Q: What chemical problem does this site on bacterial phosphopantetheine adenylyltransferase pose for a binder?

A: A greasy patch of methionine, leucine and tyrosine lies beside a polar region rich in serines and charged side chains. A binder has to cover the first while finding partners for the groups it buries in the second. All structures and outcomes here are computed predictions, not measurements, and real binding may differ.

Q: The target sequence is: MKRAVKAIYPGSFDPITNGHIYIAERAASIFDEVRVSVLVNSQKRSTFSVDERCSMAREALSYLPNVTVGHFQGLLVDYLRCEESRVIIRGLRAMSDFEYEFQMALMNRQLAPEIETFFIVTDPQYSYISSSVIRDIFQFGGSVHDVVPPGVFRRLRERFPPQTPQTPQRNPAGEQRKTEGGAP

The starting minibinder, of 70 residues, is: MSRRERLRREAERQIRRIAAHFVATGRSAFDVYYYAQMLIAVLGITEPEDIDFLEDLADEAYERERRRRQ

Co-folded model of the target and the binder:
Amino acid sequence: MKRAVKAIYPGSFDPITNGHIYIAERAASIFDEVRVSVLVNSQKRSTFSVDERCSMAREALSYLPNVTVGHFQGLLVDYLRCEESRVIIRGLRAMSDFEYEFQMALMNRQLAPEIETFFIVTDPQYSYISSSVIRDIFQFGGSVHDVVPPGVFRRLRERFPPQTPQTPQRNPAGEQRKTEGGAP
Amino acid sequence: MSRRERLRREAERQIRRIAAHFVATGRSAFDVYYYAQMLIAVLGITEPEDIDFLEDLADEAYERERRRRQ
Repeated sequence: MKRAVKAIYPGSFDPITNGHIYIAERAASIFDEVRVSVLVNSQKRSTFSVDERCSMAREALSYLPNVTVGHFQGLLVDYLRCEESRVIIRGLRAMSDFEYEFQMALMNRQLAPEIETFFIVTDPQYSYISSSVIRDIFQFGGSVHDVVPPGVFRRLRERFPPQTPQTPQRNPAGEQRKTEGGAP
Repeated sequence: MSRRERLRREAERQIRRIAAHFVATGRSAFDVYYYAQMLIAVLGITEPEDIDFLEDLADEAYERERRRRQ
């Protein structure tokens, strides 16, 4: 009999975005079960707590019956063994991602030869989307409504209330300088 | 210099380089932290003090580079 294939989709999800949901959806159509897995790093300060990140992810992914949400710390390959999974899912936004994703896949194979990394190419509409870009756009008063789930939008409004951006990101010397970082 | 010291220093150099590159290309802090964990394991670095230093470095290097670019 064919055994069910469970895949792990790891990340920070700080917060989860519509780009992440696209990848999870694609994975859910391929694998019997997908576990979206939030990294816990006790040394790191994220924008949202682990509980908040898991809650937002569960709400956003609840329409997919074969998707679950968990969290982990430590080596991803050890987590896969505990979850009885042999498949890591990673999203690719651009060719600039591929070089390092390939190197990470090789390292994971060295650490756990039974584990395979499966790459899913993102939808072009999400290729410029990352959690950090979304946080930056929202703080500058820009619209993110089309690129995050409603529950994420609510949490962004709570975290960065719209009445007054109290951060004078450009006022001391005057000009609009913006920088962005990203999360896949 | 001992083999242990060479491995730690090599890991340190790679983590700093990767943190800068990952911030520049929009990669997440998860990617840097996990890269460091994999590198530590692949290089066979087992001393707890070296592991703690390198994991702290991954977070410090990412945040320092992210702030520098803002």

Call the best design so far the reference. How does a mutant with D31H, Y34L and A41F compare?

A: It ranks far worse and is dropped. In the reference's second helix, Asp31 forms a salt bridge with target Arg90, Tyr34 touches target Leu76 and hydrogen-bonds to Asn108, and Ala41 nestles against target Leu75 and Leu111. The mutant cannot be placed reliably, and no single change can be blamed.

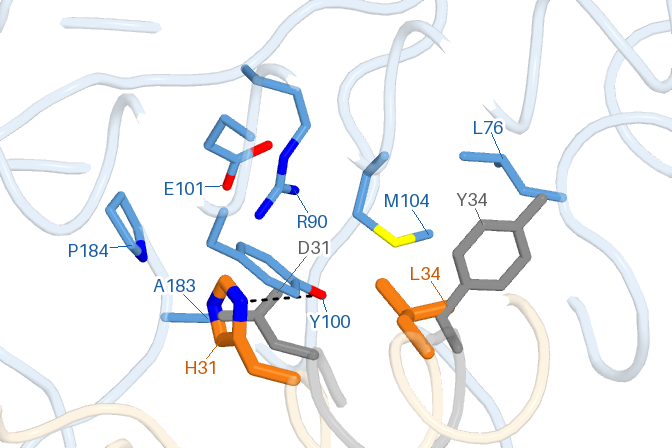
D31H and Y34L near target Leu76, Arg90 and Met104, with old side chains gray, new ones orange and target residues blue. Dashes in these pictures mark polar contacts in a single prediction; the text goes by what most predictions agree on, which may be fewer bonds.

Q: What about R17Y?

A: It comes out far behind in the prediction, so Arg17 stays. This first-helix arginine only grazes target Tyr100, yet with tyrosine there is no dependable pose. So faint a contact does not explain the loss.

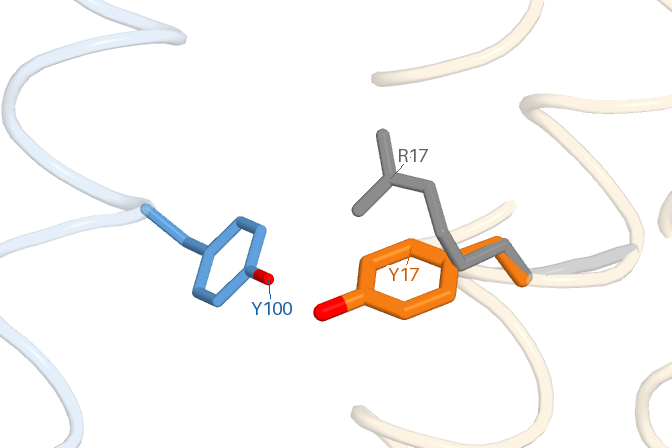
R17Y beside target Tyr100, with the mutant laid onto the reference pose.

Q: And L39V?

A: The ranking is essentially unchanged, and Leu39 is retained. Either side chain just brushes target Met107 from the second helix, so shortening it probably costs little.

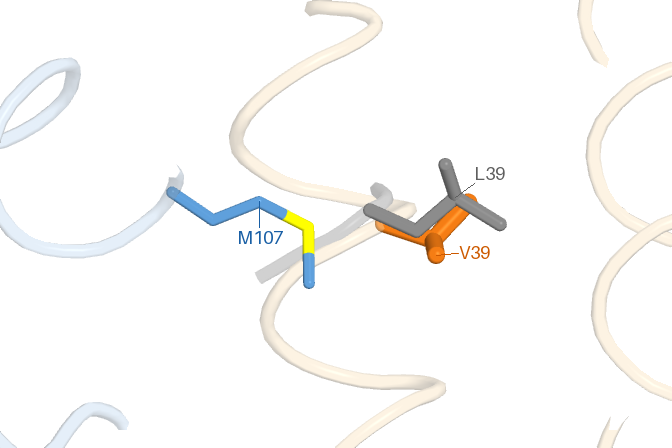
L39V beside target Met107.

Q: What does S28D do?

A: It is expected to help and becomes the reference. In the binder's loop, Ser28 hardly reaches target Ser12, whereas aspartate hydrogen-bonds to it. A carboxylate reaches farther and is a good acceptor, which may explain the gain. Binder Tyr35 also picks up a hydrogen bond to target Gln103.

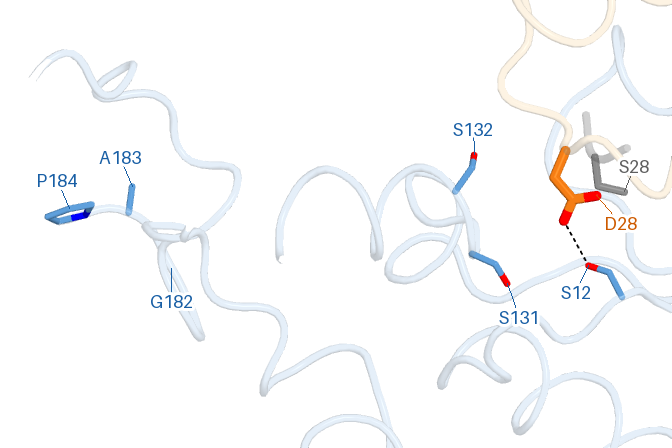
S28D near target Ser12, Ser131 and Ser132.

Q: How do G26K, D28Q and F30W fare together?

A: The modelled interaction gets weaker, and none is kept. In the loop, Lys26 loses glycine's light touch on target Arg93 and Ser130, and Gln28 gives up the bond to target Ser12. On the second helix, Trp30 retains phenylalanine's contacts with target Ser12 and Leu39, but not Gly11. The binder shifts, losing hydrogen bonds to target Arg93 and Gln103. Added bulk may be responsible, though the changes cannot be separated.

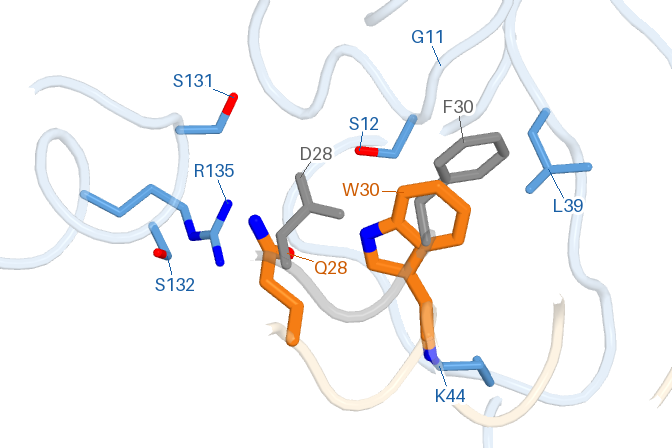
F30W and D28Q near target Ser12, Leu39 and Ser132.

Q: What happens with Y35W?

A: It ranks worse, leaving the reference as it was. Tyr35, on the second helix, lies against target Gln103 and Met107 and hydrogen-bonds to the glutamine. Tryptophan meets target Met104 and Met107 but loses that bond, suggesting that this spot suits a ring with a polar tip.

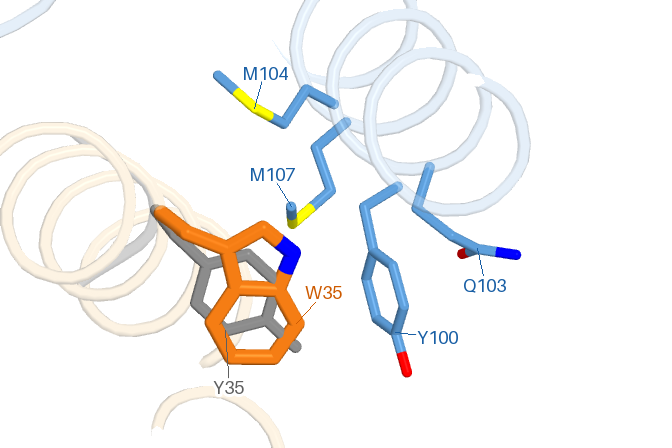
Y35W among target Tyr100, Gln103, Met104 and Met107.

Q: And F30D?

A: This change is predicted to boost binding and is carried forward. Phe30 rested on target Gly11, Ser12 and Leu39. Aspartate still touches the latter two, and adds a hydrogen bond to target Asn41 and a salt bridge with Arg53. Binder Asp28 also gains a bond to the backbone of target Ser132. The ring apparently left nearby polar partners unused.

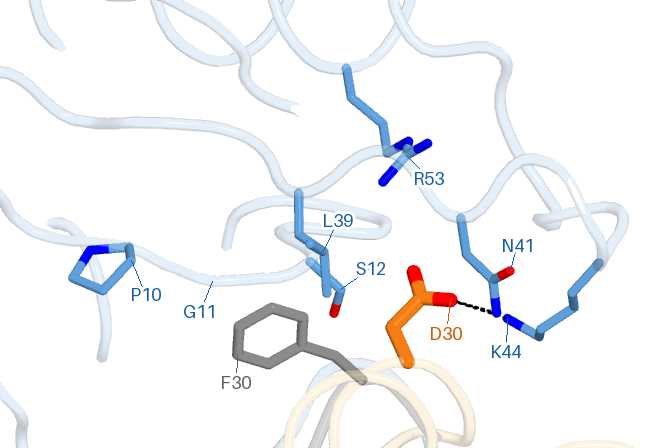
F30D near target Ser12, Leu39, Asn41 and Arg53.

Q: What comes of Q14R, I18V and Y34N?

A: The mutant ranks about level and is not adopted. On the first helix, position 14 has no lasting target contact either way, and Val18 meets target Tyr100 as isoleucine did, while binder Arg17 loses a hydrogen bond to that ring's residue. Asn34 only skims target Leu39, surrendering tyrosine's contacts with Leu76, Met104 and Asn108. Either those matter less than they appear to, or another change compensates.

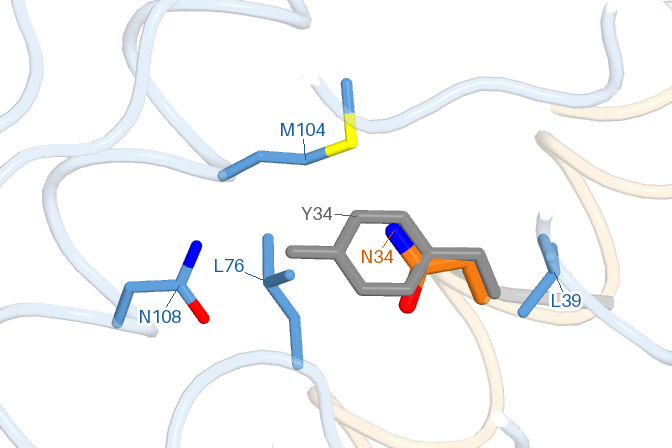
Y34N near target Leu39, Leu76, Met104 and Asn108.

Q: How does Y33R compare?

A: It is expected to hurt, so Tyr33 remains on the second helix. Tyrosine leans on target Asn41. Arginine does too and adds a hydrogen bond, but brings its positive charge near target Arg45. Meanwhile binder Asp30 loses its bond to Asn41, and binder Asp28 its bond to target Ser132. Repulsion and disturbed neighbours plausibly outweigh the new bond.

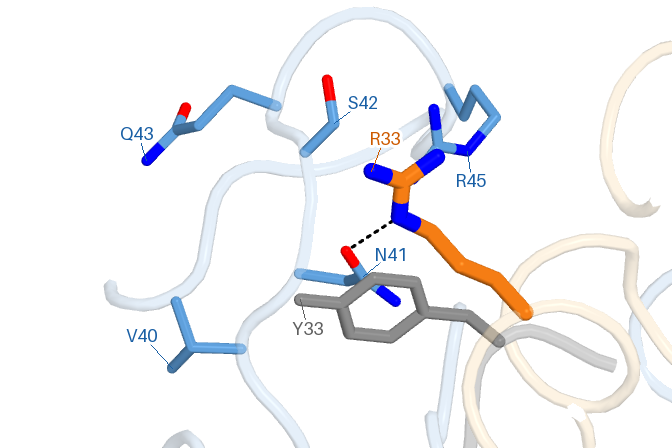
Y33R near target Asn41 and Arg45.

Q: What about R27W?

A: The prediction is roughly a tie, and Arg27 stays. This loop arginine forms salt bridges with target Asp97 and Glu101 but sits close to the positive Arg90. Tryptophan hydrogen-bonds to Asp97 and covers both acids and target Met104, while binder Asp28 loses its bond to target Ser132. Better packing and less repulsion may offset the losses.

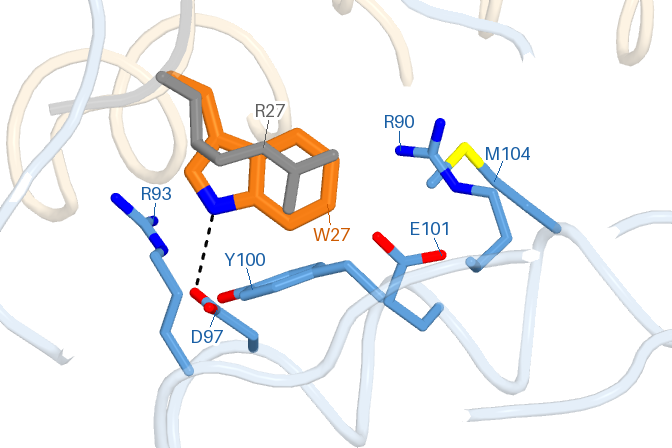
R27W among target Arg90, Asp97, Glu101 and Met104.

Q: And I18A, D28S and V42T together?

A: They come out behind in the prediction and are discarded. The binder adopts a different pose. Ala18 still reaches target Tyr100, but Ser28 lacks aspartate's hydrogen bonds to target Ser12 and Ser132 and its salt bridge with Arg135. On the second helix, Val42 touched target Met107, Gln110 and Leu111, whereas threonine meets Met104 and Met107. This mutant alone cannot apportion the damage.

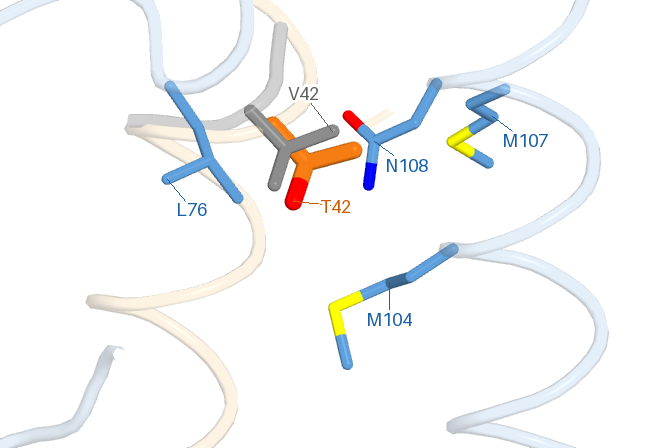
V42T near target Met104 and Met107, with the old binder laid onto the new pose.

Q: What does I18V do alone?

A: It ranks better and joins the reference. Both side chains sit against target Tyr100, and binder Arg17 loses its hydrogen bond to that tyrosine, so the contacts do not explain the gain. It does raise the possibility that valine masked a cost when combined with Q14R and Y34N.

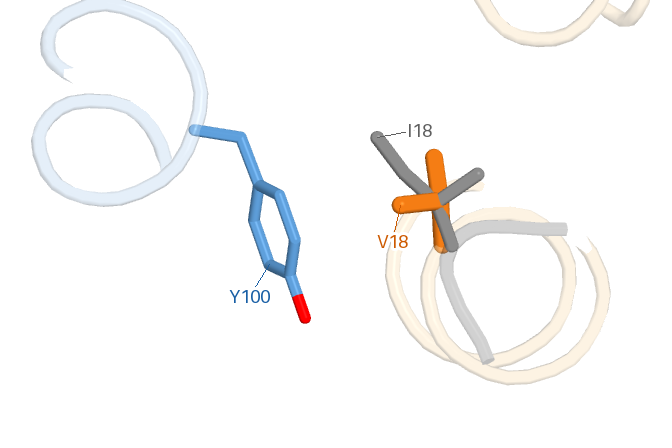
I18V beside target Tyr100.

Q: How about R17E, R27Y and D31E?

A: The modelled interaction gets stronger, and all three are kept. Position 17 remains marginal to target Tyr100. Tyr27 trades arginine's salt bridges for packing against target Asp97 and Glu101 and a hydrogen bond to Glu101, removing a positive charge near target Arg90. Asp31 scarcely reached Arg90 in the reference, while the longer glutamate forms a salt bridge. Better charge matching there is a plausible cause, but no change is isolated.

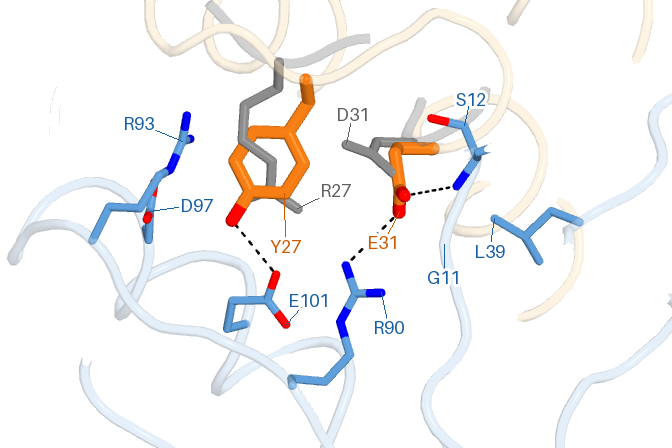
R27Y and D31E near target Arg90, Asp97 and Glu101.

Q: What does D28S do by itself?

A: It is predicted to diminish binding, so Asp28 stays. Serine preserves the hydrogen bond to target Ser12 and avoids the like charge of target Asp14, but forfeits packing against Ser12 and the salt bridge with Arg135. Aspartate's charge and reach therefore seem to matter beyond the hydrogen bond.

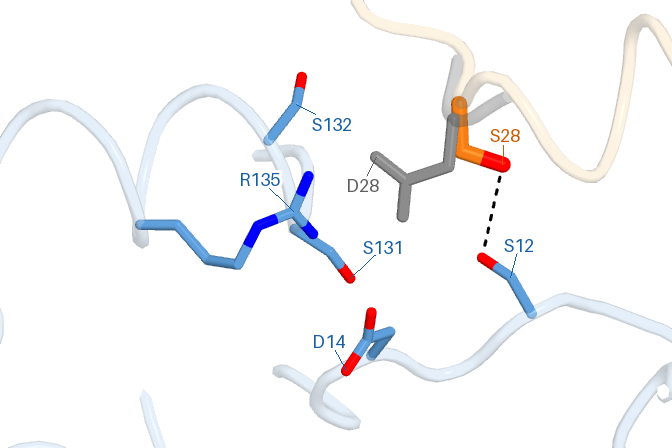
D28S near target Ser12, Asp14 and Arg135.

Q: And E31V?

A: That mutant ranks worse and is set aside. Valine exchanges the salt bridge with target Arg90 for a hydrophobic contact with target Met104, which apparently does not repay depriving the arginine of its partner.

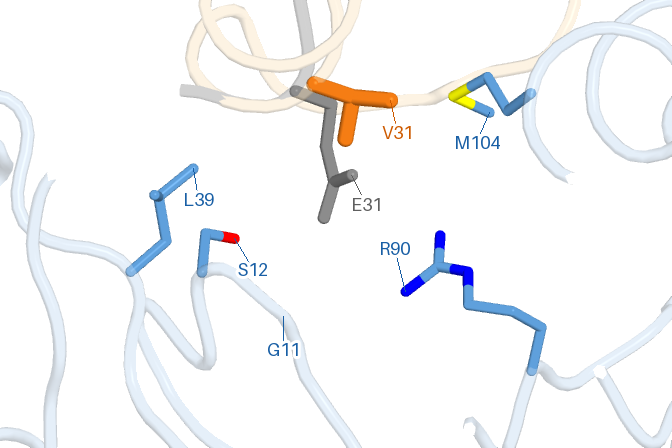
E31V near target Arg90 and Met104.

Q: Which design is best overall?

A: The one carrying R17E, I18V, R27Y, S28D, F30D and D31E. It ranks far better than the start, with a confidently predicted interface.

Its sequence is: MSRRERLRREAERQIREVAAHFVATGYDADEVYYYAQMLIAVLGITEPEDIDFLEDLADEAYERERRRRQ

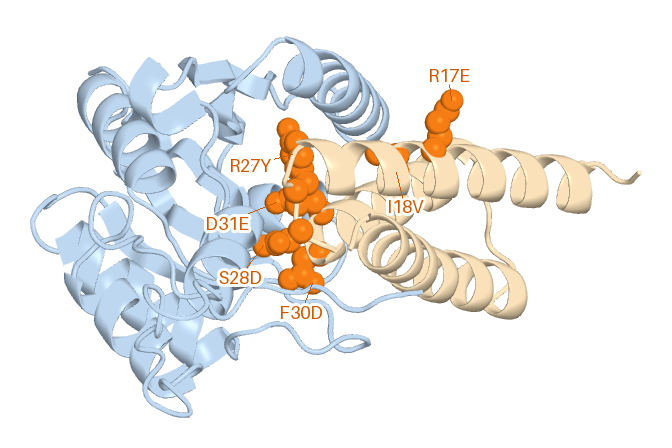
The final complex, with the target pale blue, the binder pale orange and side chains that differ from the start as orange spheres.

Q: What does this target want from a binder?

A: The predictions favor acids at binder positions 28, 30 and 31, facing target Arg135, Arg53 and Arg90 respectively, each supported by a single change. They prefer tyrosine to tryptophan at 35, where it bonds to target Gln103, and valine to isoleucine at 18. Position 27 accepts an aromatic side chain able to donate a hydrogen bond.

Over the greasy patch, binder Val18, His21 and Phe22 surround target Tyr100, while binder Tyr34, Met38, Ala41 and Val42 cover the target's methionines and leucines, though most of these were never varied alone. The predictions disfavor removing the acid at 28 or 31, placing arginine at 33 near target Arg45, and putting tyrosine at 17. More tentatively, they argue against enlarging positions 26, 28 and 30 together.